Side-chain chemistry at an antibody interface with FliT

The helical surface of the Pantoea flagellar protein FliT poses a problem of mixed chemistry. Nonpolar side chains, which favor burial, lie among glutamates and arginines, which are costly to remove from water without a polar partner. An antibody Fv was varied against this surface, each candidate being compared with the parent, the best design up to that point. All structures and effects on binding described here came from computation, and none from experiment.

Target sequence: MKFNELLGWYEQLLSQSNTMIVQAKNGQWEALIESEMIYLQSVEVISSEQANNGYRSSSRKEIRSLLNKVLANEDELKNLLSSRMDEIRSQPYVAMQ

Starting Fv: VH: QVQLQESGPGLVKPSETLSVTCTVSGGYYSYLKYLWGWIRQPPGKGLEWIGSISRLGSTNYNPSLKSRVTISVDTSKNQFSLKLSSVTAADTAVYYCAREVRIIDLDDTIKIMYLIDHWGQGTLVTVSS VL: DIQMTQSPSTLSASVGDSVTITCRASQSISKYLAWYQQKPGKAPKLLIYKASTLQSGVPSRFSGSGSGTEFTLTISSLQPDDFATYYCQQSYSPSLTFGQGTKLEIK

Numbering is sequential along each chain rather than by an antibody convention. Antibody residues carry their chain name, VH or VL, and unprefixed residues belong to FliT.

1. VH Y31F, in CDR-H1, made predicted binding much weaker. The tyrosine had rested against L81, whereas the candidate could not be placed reliably on FliT. Only a hydroxyl was removed, and the parent's contacts did not explain why it mattered.

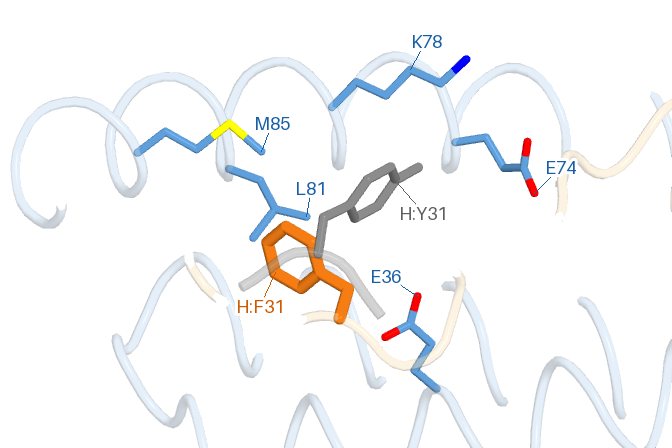
VH Y31F near FliT E36, E74 and L81, with the old side chain in gray, the new in orange and target residues in blue. These views use one predicted model apiece and draw its polar contacts as dashes; the text follows the consensus of the predictions, so the two can differ.

2. VH L106F, in CDR-H3, was predicted to strengthen binding greatly. Leucine had contacted L67 and L71. In a shifted pose, phenylalanine also reached V70 and E74 and made a backbone hydrogen bond with R64. The broader ring probably covered this largely nonpolar patch more fully. This candidate became the parent.

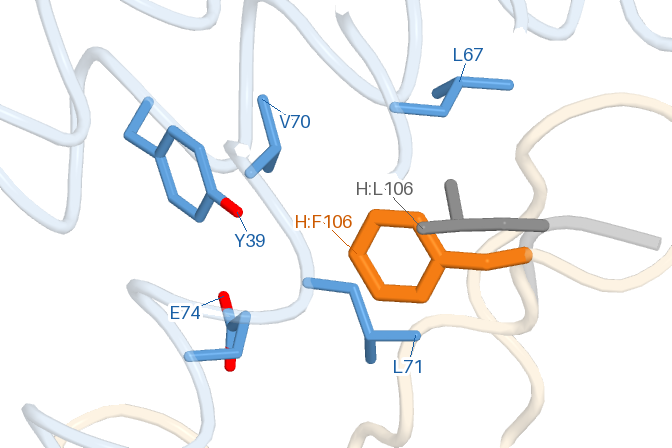
VH L106F with FliT L67, V70, L71 and E74.

3. With VH R102H and VH D108E together in CDR-H3, predicted binding was weaker. The arginine had grazed L40, while histidine made no lasting contact. The longer glutamate gained a salt bridge with R56 and kept the backbone hydrogen bond to S58, but lost the aspartate's other hydrogen bond to that serine. Neither mutation could be blamed separately.

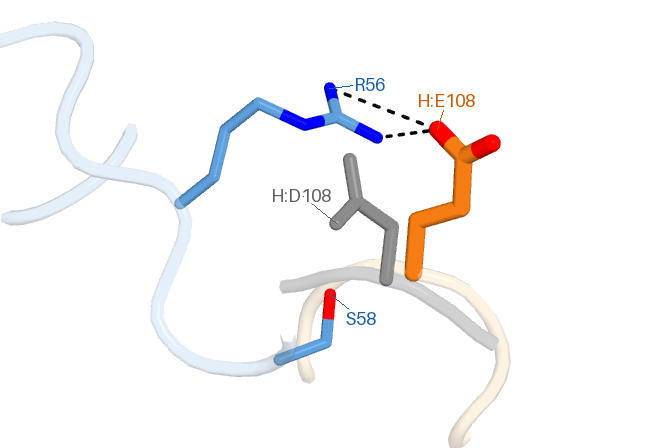
VH D108E with FliT R56 and S58.

4. VH L32D, in CDR-H1, sharply weakened predicted binding. Leucine had lain against E36 and M37; aspartate retained only M37. VH K33 also lost L40 and its salt bridge with E74, and VH L56 lost I33. A carboxylate was probably ill suited to a partly nonpolar site beside the acidic E36.

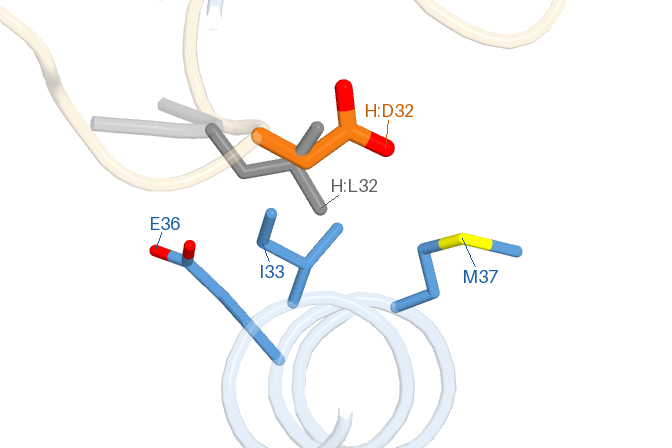
VH L32D with FliT I33, E36 and M37.

5. Predicted binding was also much weaker with VH Y31A. Alanine gave up the tyrosine's packing on L81 and only brushed E36, while VH K33 and VH L56 lost the same contacts as in candidate 4. Since phenylalanine had also fared badly, both ring and hydroxyl seemed to help seat CDR-H1.

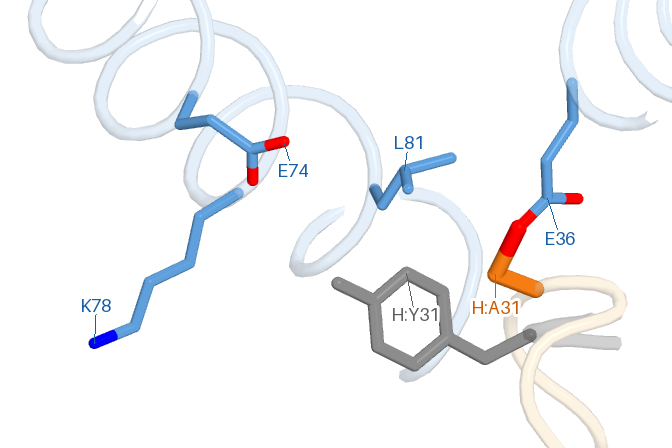
VH Y31A with FliT E36, E74 and L81.

6. VH K111Y, in CDR-H3, was predicted to weaken binding greatly. Lysine had made only glancing contact with S47, yet the tyrosine candidate had no dependable pose. So slight a contact could not account for the loss; the ring may have disturbed the loop.

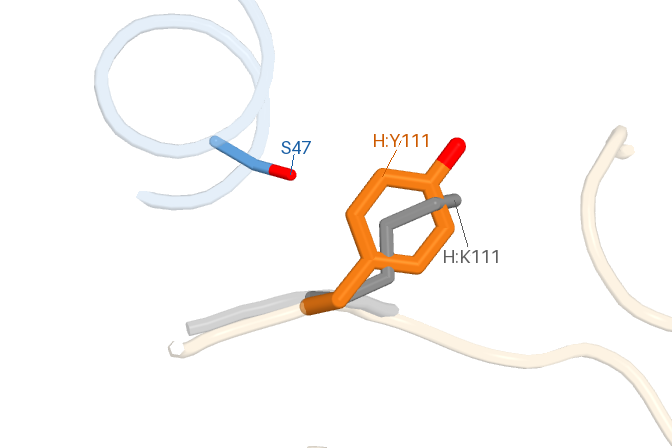
VH K111Y near FliT S47, with the variant laid onto the parent's pose.

7. VH L32M gave stronger predicted binding and was carried forward. Methionine kept the leucine's contacts with E36 and M37 and added I33, while VH Y29 gained packing on L81. A flexible, uncharged side chain plausibly settled more easily into this stretch of helix.

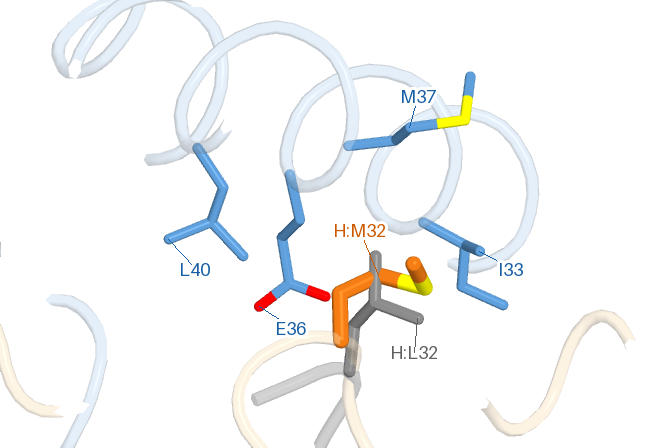
VH L32M with FliT I33, E36 and M37.

8. For VH L56F, in CDR-H2, predicted binding was weaker. The ring extended the leucine's contact from I33 to M37, but VH Y29 lost L81 and VH Y31 lost E36. The added bulk may have gained local packing at the expense of CDR-H1.

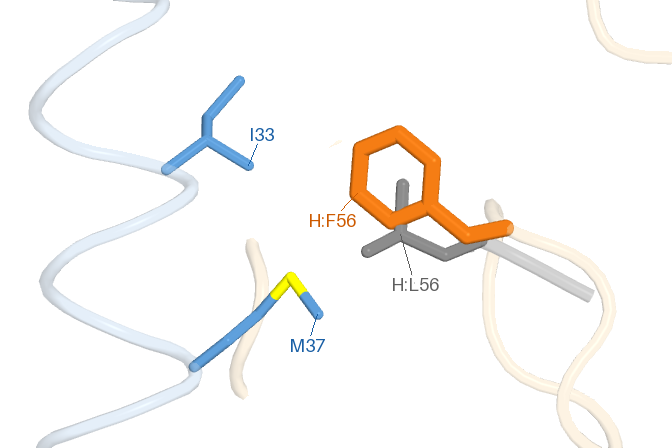
VH L56F with FliT I33 and M37.

9. VH S30Y, in CDR-H1, left predicted binding about the same. Serine had skimmed M96 and Q97, whereas tyrosine packed against W29 and I33 and hydrogen-bonded to R84. VH K33 gained a salt bridge with E36, but VH Y29 lost L81 and VH N78 lost A95, so gains and losses may have cancelled. The parent was retained.

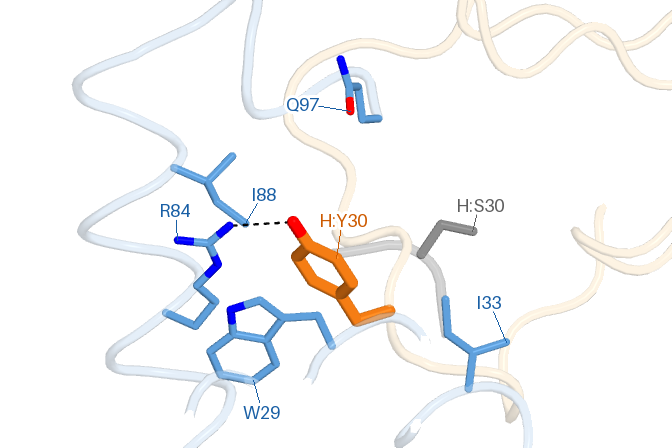
VH S30Y with FliT W29, I33 and R84, with the old binder laid onto the new pose.

10. VH Y28R, in CDR-H1, was predicted to weaken binding. Arginine packed against M85 as tyrosine had, but brought its positive charge close to R89, making repulsion a likely cause. The backbone hydrogen bond between VH F106 and R64 also disappeared.

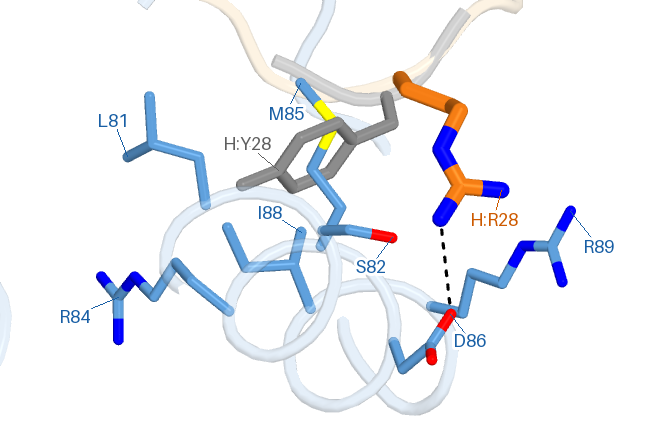
VH Y28R with FliT L81, M85, I88 and R89.

11. Combining VH K33R in CDR-H1 with VH I104V in CDR-H3 made predicted binding stronger, and both entered the parent. Lysine had contacted L40 and paired with E74; arginine did the same while also packing and pairing with E36, as its broad guanidinium group allows. The smaller valine loosened the isoleucine's packing on Y39 and V43, and in the shifted pose VH I112 reached L40. The charge pairing was a plausible source of the gain, but neither mutation was tested alone.

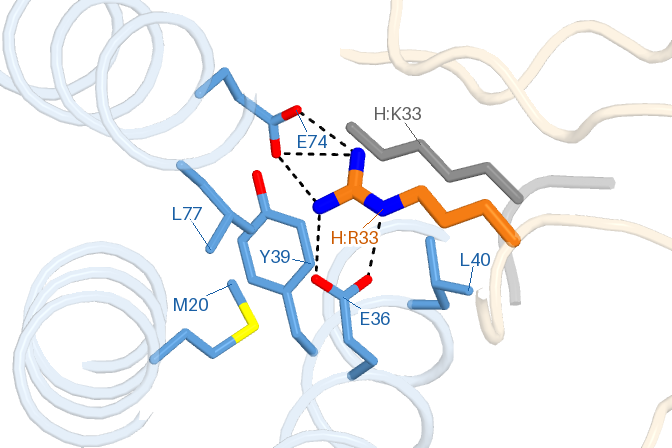
VH K33R with FliT E36, L40 and E74.

12. Predicted binding became much weaker with VH R33K and VH L56H. Lysine kept L40 and E74 but gave up the arginine's packing and salt bridge with E36. Histidine still contacted I33, although with a more polar surface than leucine. Either change could have contributed.

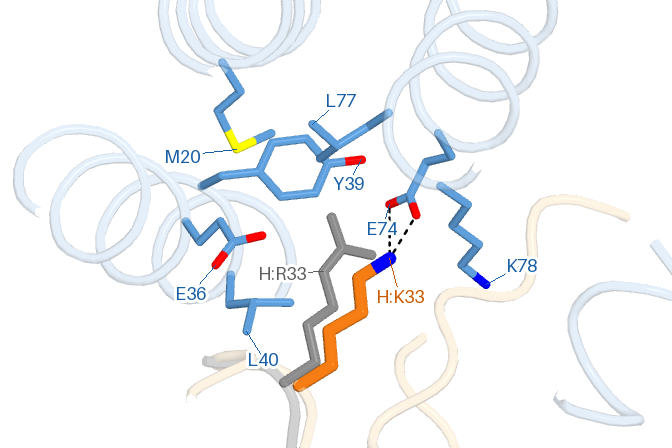
VH R33K with FliT E36, L40 and E74.

13. VH R33Y, together with VH D117E in CDR-H3, was predicted to weaken binding markedly. Tyrosine packed against L40 and E74 and hydrogen-bonded to the latter, but could not replace the salt bridges with E36 and E74. The glutamate lost the aspartate's faint contact with Q91, and the pose shifted, separating VH I110 from L67. The missing positive charge was the likelier cause, though it was not isolated.

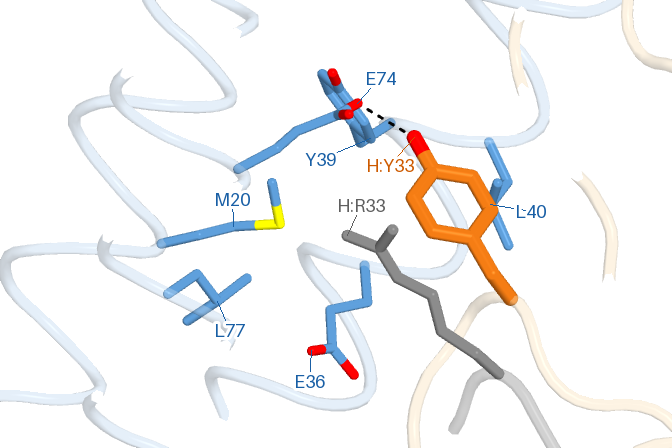
VH R33Y with FliT E36, L40 and E74.

14. VH K111R had no clear effect on predicted binding and was not kept. Lysine had grazed V43 and S47, while arginine hydrogen-bonded to S47. An accompanying change of pose brought VH V104 onto Y39 and VH D108 to S57, but cost CDR-H2 its packing on I33 and VH F106 its contact with V70. Given the tyrosine result, this position appeared to suit a flexible cation.

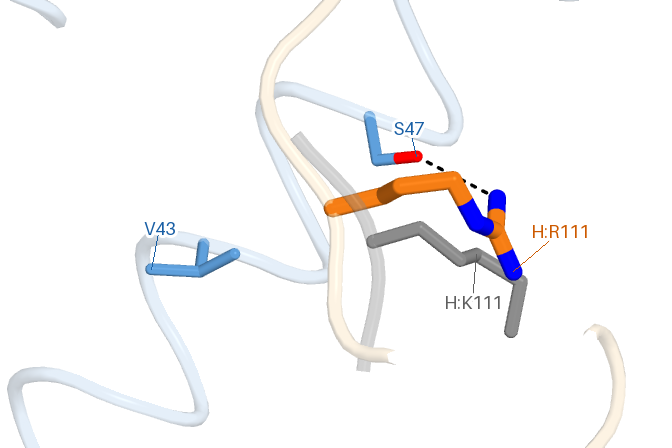
VH K111R with FliT V43 and S47.

15. The pair VH S30L and VH M113S produced much weaker predicted binding. Leucine, like serine, only brushed I33, adding a light touch on Q97. Neither methionine nor serine at VH 113, in CDR-H3, held a contact with FliT. The pose shifted, but the contacts offered no clear explanation.

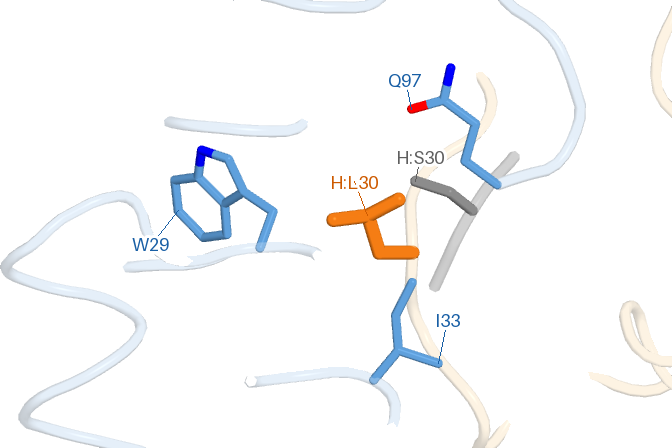
VH S30L with FliT W29, I33 and Q97.

16. With VH G26D, in CDR-H1, predicted binding was essentially unchanged, and the parent stood. Glycine had made no persistent contact, whereas aspartate formed a salt bridge with R89. At the edge of the interface, such a pair may gain little over each charge's interaction with water.

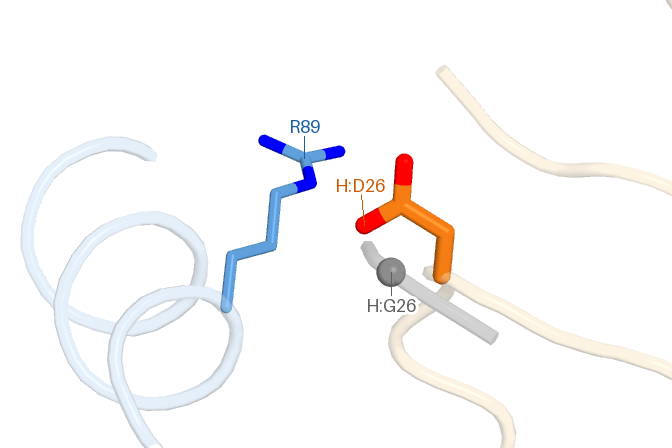
VH G26D with FliT R89.

17. VH M32V neither strengthened nor weakened predicted binding appreciably, so methionine stayed. In this parent, methionine contacted E36 and M37. Valine added I33, while VH R55 and VH L56 lost that residue and VH L56 moved onto M37. Nonpolar character seemed to matter more here than length, although the contacts did not fully explain methionine's earlier advantage over leucine.

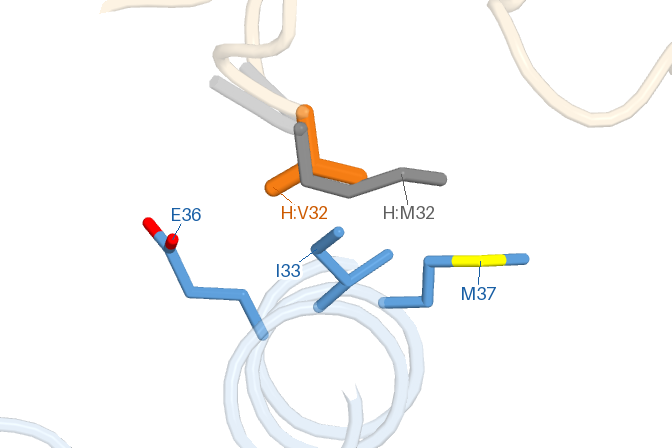
VH M32V with FliT I33, E36 and M37.

The best design was candidate 11, which carried VH L32M, VH K33R, VH I104V and VH L106F. Its interface was modelled with confidence, and its predicted binding was much stronger than that of the starting Fv.

Final Fv: VH: QVQLQESGPGLVKPSETLSVTCTVSGGYYSYMRYLWGWIRQPPGKGLEWIGSISRLGSTNYNPSLKSRVTISVDTSKNQFSLKLSSVTAADTAVYYCAREVRIVDFDDTIKIMYLIDHWGQGTLVTVSS VL: DIQMTQSPSTLSASVGDSVTITCRASQSISKYLAWYQQKPGKAPKLLIYKASTLQSGVPSRFSGSGSGTEFTLTISSLQPDDFATYYCQQSYSPSLTFGQGTKLEIK

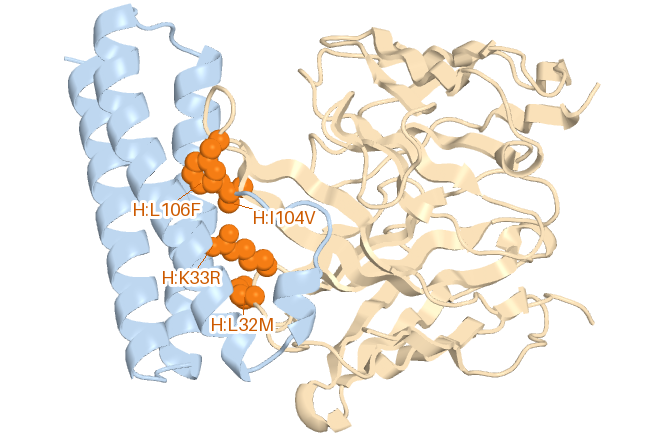
The final complex, with FliT in pale blue, the Fv in pale orange and side chains that differ from the start as orange spheres.

The predictions favored an interface carried by VH, with nonpolar packing flanked by matched charges. In CDR-H3, they favored phenylalanine at VH 106 against L67, V70 and L71. VH I110 and VH I112, never varied, covered the region around V43, and VH 111 accepted lysine or arginine. In CDR-H1, they favored tyrosine at VH 28 and VH 31 near M85 and L81, and methionine or valine at VH 32 beside M37. Arginine at VH 33, bridging E36 and E74, was also favored, although it was only tested alongside other mutations. In CDR-H2, leucine at VH 56 suited I33.

The predictions argued against placing like charges beside E36 or R89, trimming VH Y31, and introducing phenylalanine at VH 56 or tyrosine at VH 111. Additional polar contacts at the periphery brought no clear predicted benefit, particularly when packing elsewhere was given up.